Q: The target is an acylphosphatase from Pseudomonadota: MQRVFISGKVQNCGFRDFLVRRASELHVAGWVRNLRDGRVEMLVAGQSSAIVALLDAARQGPPRARVDQVETQPAEERLPKGFTKRFTA

The starting design is an 89-residue minibinder: SRRLRRELLRNRRRFLRFYYLWRRSGARRKRRTRREALRFIATLSPRAAEFFGRLADDLGDDDDGPEEITEDIKEGTRRDFDEQVDAFV

The predicted pose of the binder on its target:
């Protein structure tokens, strides 16, 4: 399980929906939310190859995003079913 | 405050109705829904308006298409809302 922080021009550009679609296609569970500091945060759990693919997609981002950095950390949390959006924190 | 918590929870259903409508809608309806949610928020006490105004950041003006809102999403969203209340009060 990984916690992911994405920096750049990544809010209000369809980034969270992009991640939800990719996570669903890759069968990655977790959640995604905006942070008030301008970053996007997500929690991801699944097969290692699926997580790598999702992180690669996050580094590219949707067309209107500019991704400056993708940082990952190990994490352990209660995981929801599927991959969902959470409120901004 | 217990009074603030009560006010936030009393208005949960109506705010989440805006939130789900926003997520289910195309771009034109998303913009109208956000405006209507902000008008609703303006009728609340200053502290409650601050709380719901922060959550309204998730009603951004993206070009994302309509989403299907399942019961699992609603359950997770209610839980997330309650956690946001706990953190705010």

Where do they meet?

A: The binder's helices sit against the target's C-terminal stretch, K85 to T88, and its R36, while an acidic binder loop lies beside target N12 to D17. Every structure and binding outcome here is computed, not measured.

Q: I'm tempted to drop binder mutations R23D+L55T. Would I miss a better design?

A: No, predicted binding falls sharply from the start. Binder R23 sits near the like charge of target K85, and L55 rests against target F87. The variant has no reliable pose, so neither mutation can be singled out.

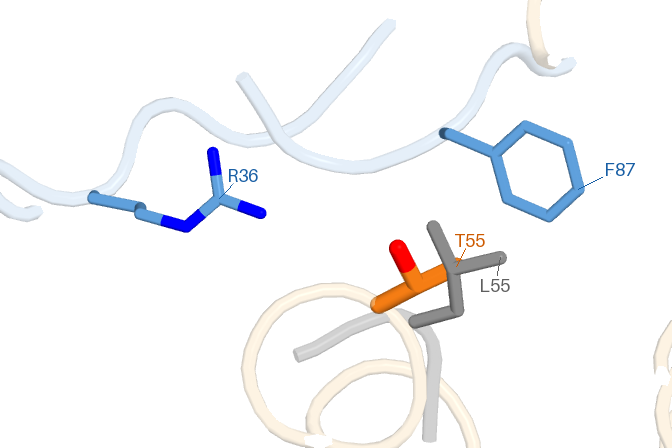
L55T beside target R36 and F87, with the old side chain gray, the new one orange and target residues blue. Throughout, dashed lines are the polar contacts of just the one model drawn; some don't hold up in repeat predictions, and the text doesn't count them.

Q: Where does T77F+F81N stand relative to the start?

A: Far behind, as modelled. Binder T77 lies against target F87, which binder F81 only grazes. The variant cannot be placed confidently; crowding at 77 or lost hydrophobic support at 81 could be responsible.

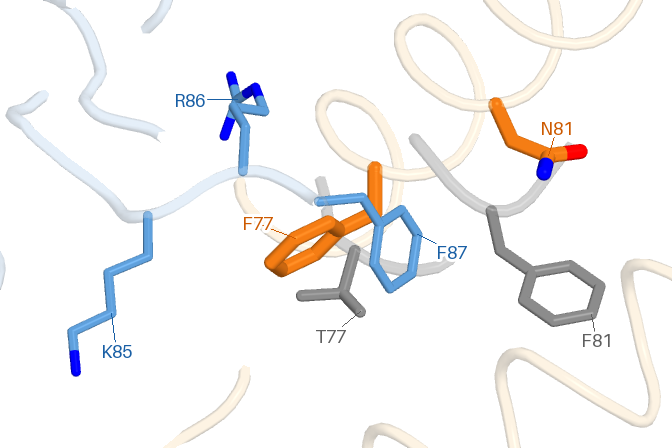
T77F+F81N with target K85, R86 and F87.

Q: Is D64P+Q84H a stronger binder or a weaker one?

A: Stronger in the prediction, so it becomes the current lead. In the binder's loop, proline replaces a negative charge near target D17 and nestles against that residue, plausibly easing repulsion. Binder H84 keeps glutamine's contact with target F87. Either mutation could contribute.

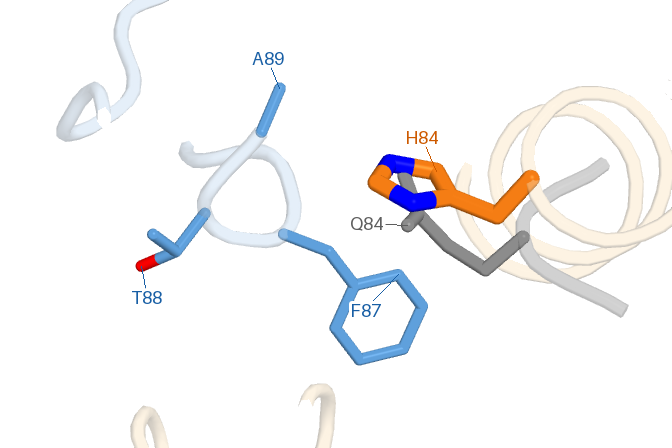
Q84H with target F87, T88 and A89.

Q: Would adding R54M be a step backward?

A: More like standing still, by the prediction, and the lead stays. Both residues lie against target R36 and hydrogen-bond to it through the backbone, which needs no arginine. Binder D63 loses its salt bridge to target R16 without apparent cost.

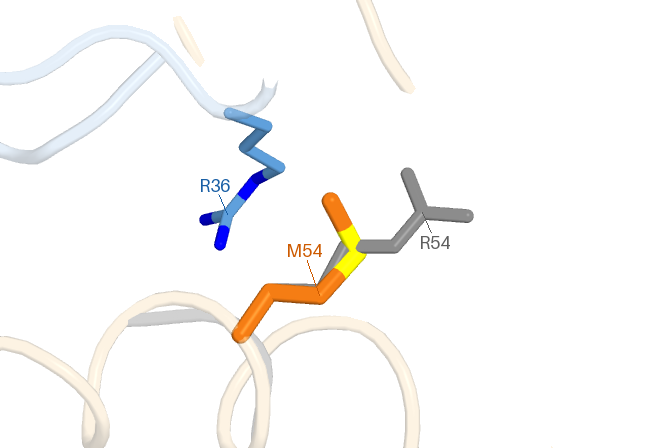
R54M beside target R36.

Q: Does D57I+D58V leave binding unchanged?

A: No, predicted binding plunges, with no dependable pose. In the lead, these helix 3 aspartates form salt bridges with target R36 and R16, respectively. Binder D58 also touches target F87 and hydrogen-bonds to target T88. Hydrophobic side chains cannot supply those polar bonds.

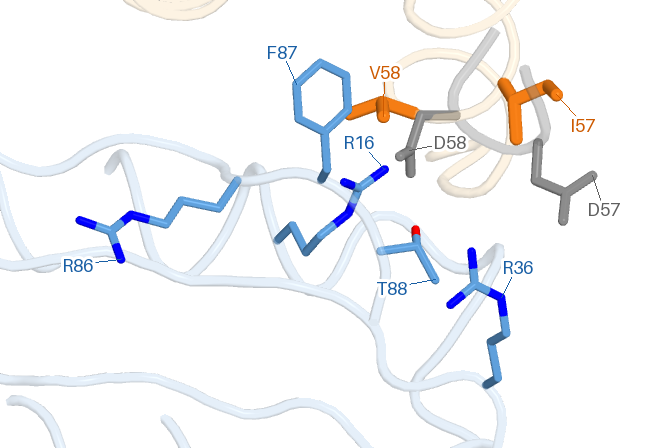
D57I+D58V with target R16, R36, F87 and T88.

Q: Report the expected outcome of L55R+T77K.

A: Likely severely impaired. Both original residues press against target F87, and the variant's placement is uncertain. Long, charged side chains probably make a poor lining for that nonpolar ring.

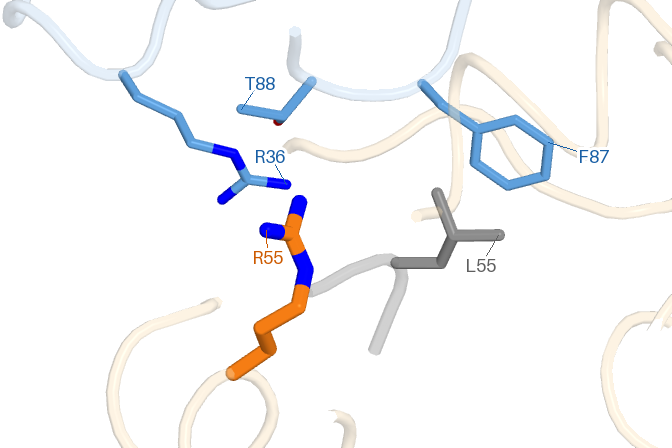
L55R overlaid on the earlier pose, with target R36, F87 and T88.

Q: Would dropping F15H+D63A mean missing a better binder?

A: No, computed binding declines steeply. Binder F15 contacts target F87, while binder D63 pairs with target R16 and K85 despite lying against the acidic target D17. Without a trustworthy new pose, lost packing and lost charge cannot be separated.

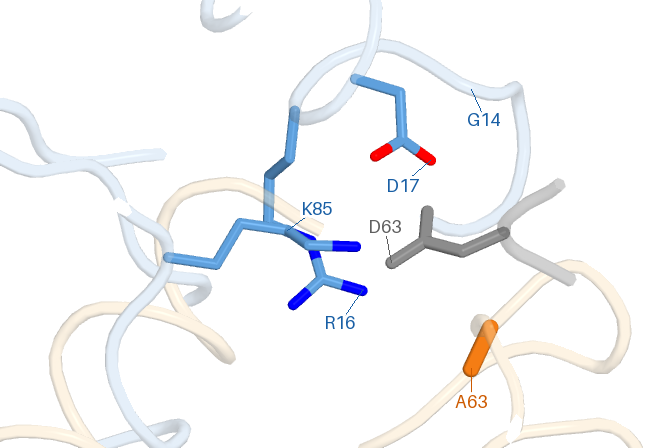
D63A overlaid on the earlier pose, with target R16, D17 and K85.

Q: Where does L16I+D63W stand against the current lead?

A: Behind it, as predicted. Tryptophan leans on target K85 but gives up the aspartate's salt bridges, and binder I16 loses leucine's faint contact with target F87. Packing may be a poor substitute for charge pairing here.

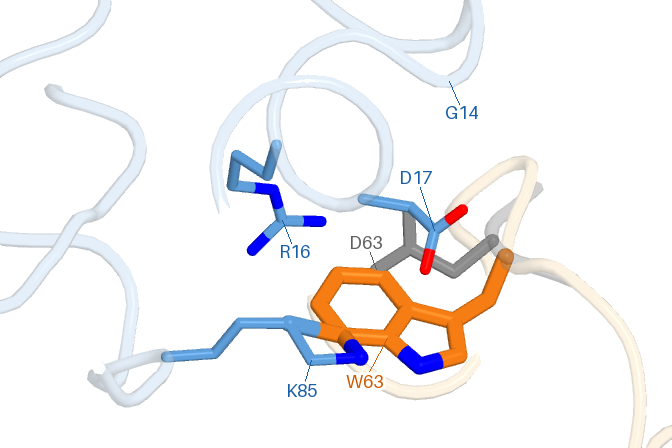
D63W with target R16, D17 and K85.

Q: Is L55H stronger or weaker?

A: Much weaker in the model, with no convincing pose. This single mutation isolates binder L55, suggesting that target F87 needs a nonpolar neighbor there, which the more polar histidine fails to provide.

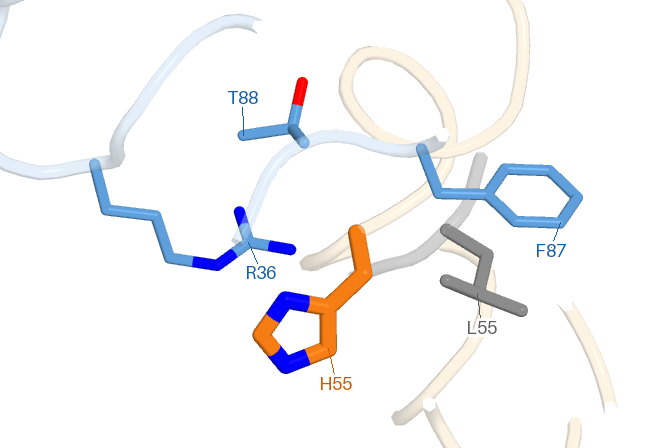
L55H overlaid on the earlier pose, with target R36, F87 and T88.

Q: Would R54Y+H84V be a step backward?

A: Yes, predicted binding worsens greatly. Binder Y54 still meets target R36, and V84 still meets target F87. Elsewhere, binder D57 and D63 lose salt bridges to target R36 and R16, while binder F81 gains packing against target F87. These shifts don't clearly explain so large a drop.

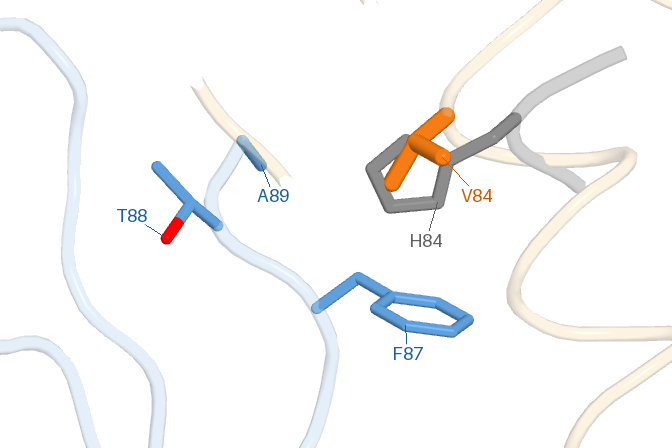
H84V with target F87, T88 and A89.

Q: Does L16V leave binding unchanged?

A: No, modelled binding falls a long way, and the pose changes. Binder L16 only brushes target F87, and valine makes no lasting contact. That small loss explains little; leucine may help hold the binder's helices in position.

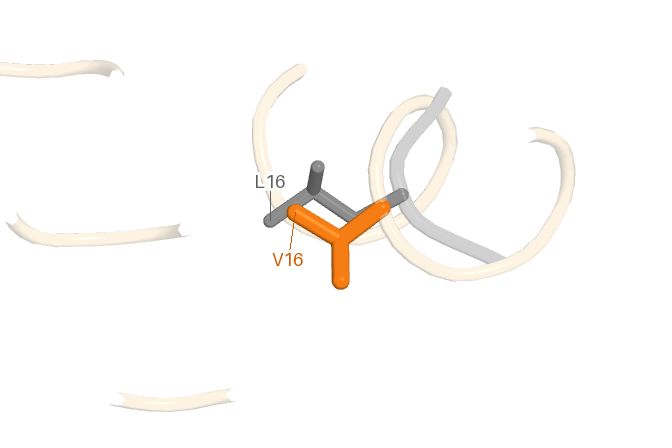
L16V with the earlier binder overlaid on the variant's pose and no target residue near enough to draw.

Q: What is the expected outcome of D57I+R79Q?

A: Likely improved, making this the current lead. Binder I57 gives up the salt bridge to target R36 and only skims target R36 and T88. Binder Q79 has no steady contact but removes a positive charge near target R78, which may help. Since D57I is tolerated here, D58V looks the likelier culprit in the earlier pair.

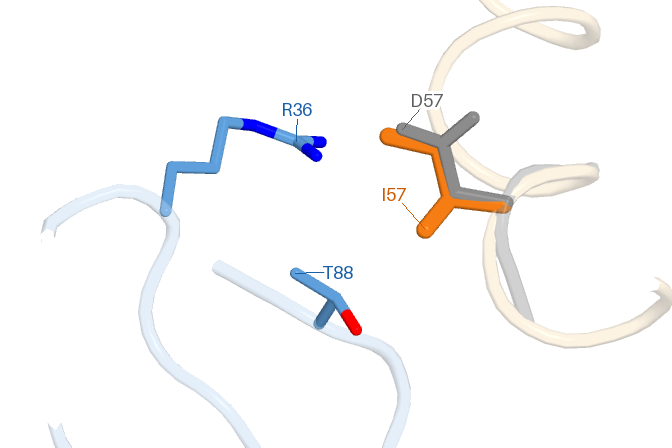
D57I beside target R36 and T88.

Q: I'm tempted to drop Y19M+D58W. Would I lose a better binder?

A: No, expected binding collapses, leaving no reliable pose. Binder Y19 and D58 both contact target F87, and D58 hydrogen-bonds to the side chain and backbone of target T88. Tryptophan probably cannot replace those bonds, though losing the tyrosine may also matter.

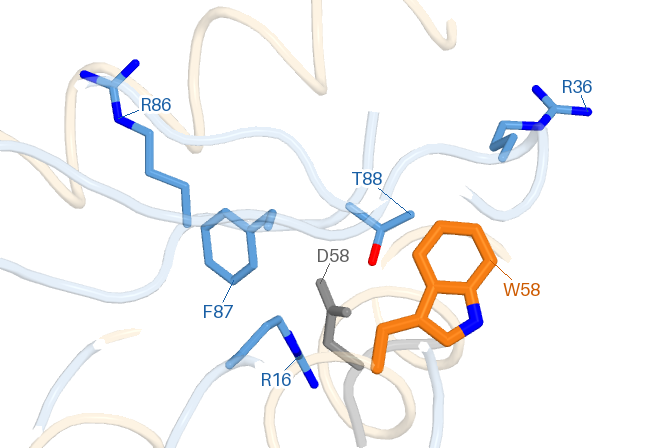
D58W with target R16, R36, F87 and T88.

Q: Where does F15W+L16Q stand?

A: Far behind the current lead in predicted binding. In that lead, both helix 1 residues lie against target F87. Tryptophan hardly reaches it and glutamine loses contact, so the pocket around the ring appears to loosen. Binder D62 also loses its hold on target C13.

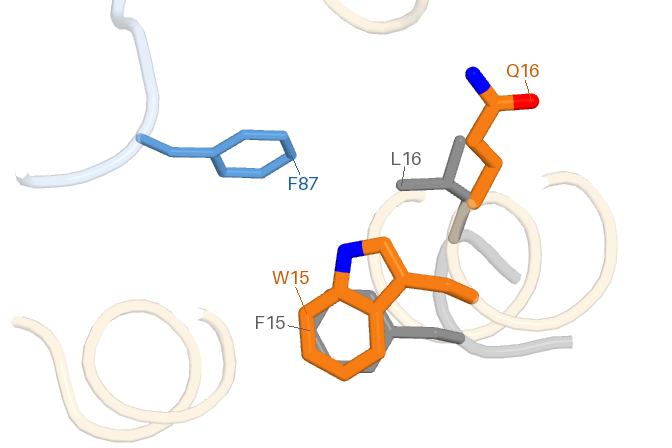
F15W+L16Q beside target F87.

Q: Which describes L21E+R54M, stronger or weaker?

A: Weaker, as computed. Binder M54 sits more closely against target R36, but binder H84 loses a hydrogen bond to the backbone of target T88. Position 21 has no steady target contact either way. R54M alone is neutral in the earlier lead, so L21E may act indirectly.

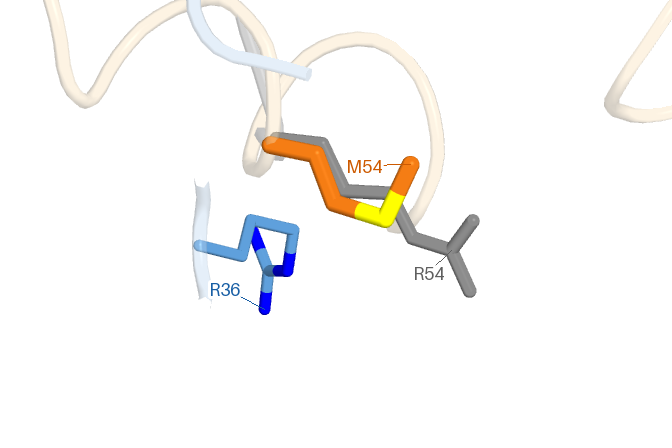
R54M beside target R36.

Q: Would F15Y+E67D be a step backward?

A: Yes, modelled binding worsens. Binder D67 keeps the salt bridge to target K85 and stays near target D17. Binder Y15, however, only grazes target F87, and binder L16 loses its packing there. The added hydroxyl may disturb this nonpolar cluster.

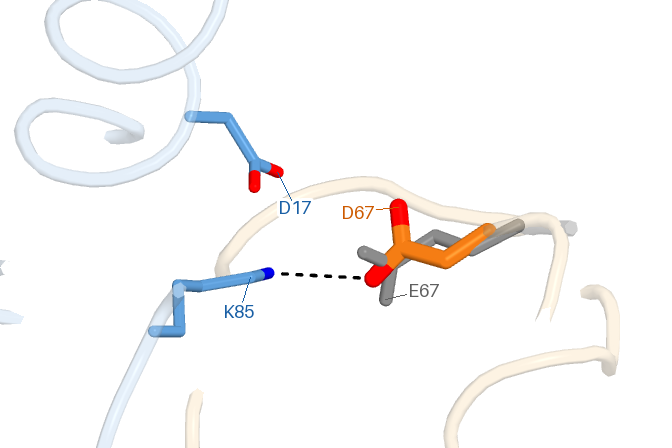
E67D with target D17 and K85.

Q: Does T77A+H84Q leave binding unchanged?

A: No, predicted binding goes down. The smaller alanine scarcely reaches target F87. Restoring glutamine at binder position 84 loosens that position's contact with the ring and loses the hydrogen bond to target T88. Both plausibly leave the ring less enclosed.

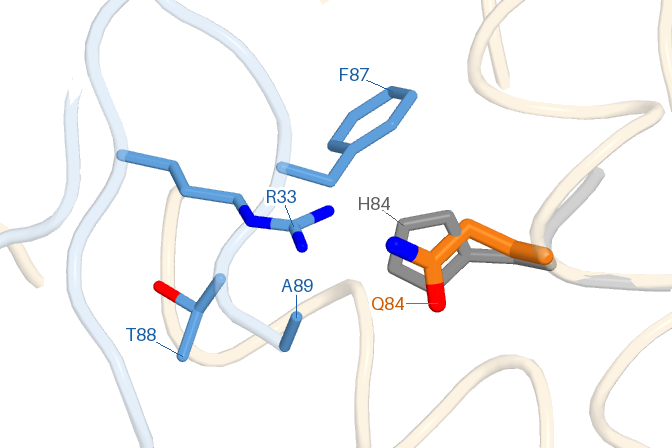
H84Q with target R33, F87, T88 and A89.

Q: Report the expected outcome of G76E.

A: Likely improved, and it becomes the current lead. Glycine makes no steady contact from helix 4. Glutamate forms a salt bridge with target R78, lies against target P80 and T84, and hydrogen-bonds to the backbone of target K81. Binder Q79 also gains a hydrogen bond to target R78. An acid seems well suited to this basic loop.

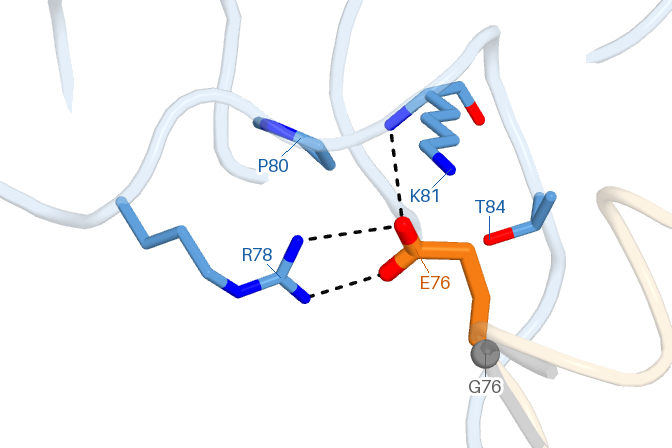
G76E with target R78, P80, K81 and T84.

Q: Which design is best overall?

A: The one carrying D57I+D64P+G76E+R79Q+Q84H, predicted to bind far better than the start, with a confidently modelled interface: SRRLRRELLRNRRRFLRFYYLWRRSGARRKRRTRREALRFIATLSPRAAEFFGRLAIDLGDDDPGPEEITEDIKEETRQDFDEHVDAFV

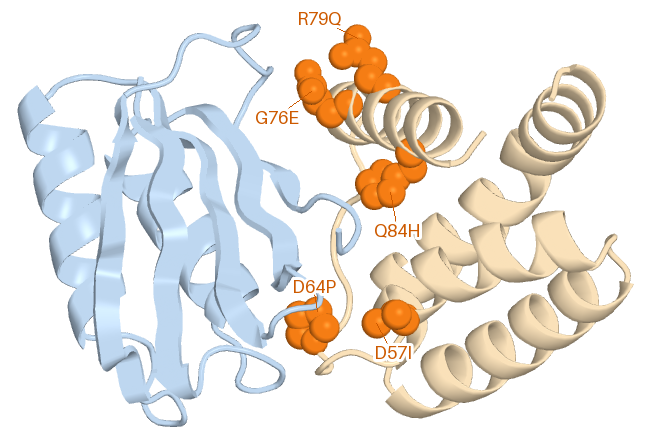
The final complex, with the target pale blue, the binder pale orange and side chains that differ from the start as orange spheres.

Q: What does this target want from a binder?

A: The predictions favor a snug, largely nonpolar pocket around target F87, built from binder F15, L16, Y19, L55, T77 and H84. The evidence is clearest for the two leucines, where single mutations are very costly.

Around that pocket, they favor acids facing the target's basic residues: binder D58 and D62 at target R16, binder E67 at target K85, binder E76 at target R78, and binder D80 and E83 at target R86. Of these, only E76 is tested alone. Uncharged residues at binder positions 64 and 79 appear useful for avoiding like charges, while 54 and 57 tolerate some change.

They argue against adding charge or polarity to the pocket, resizing its lining, or replacing binder D58 or D63 with hydrophobic side chains, although most of that evidence comes from paired mutations.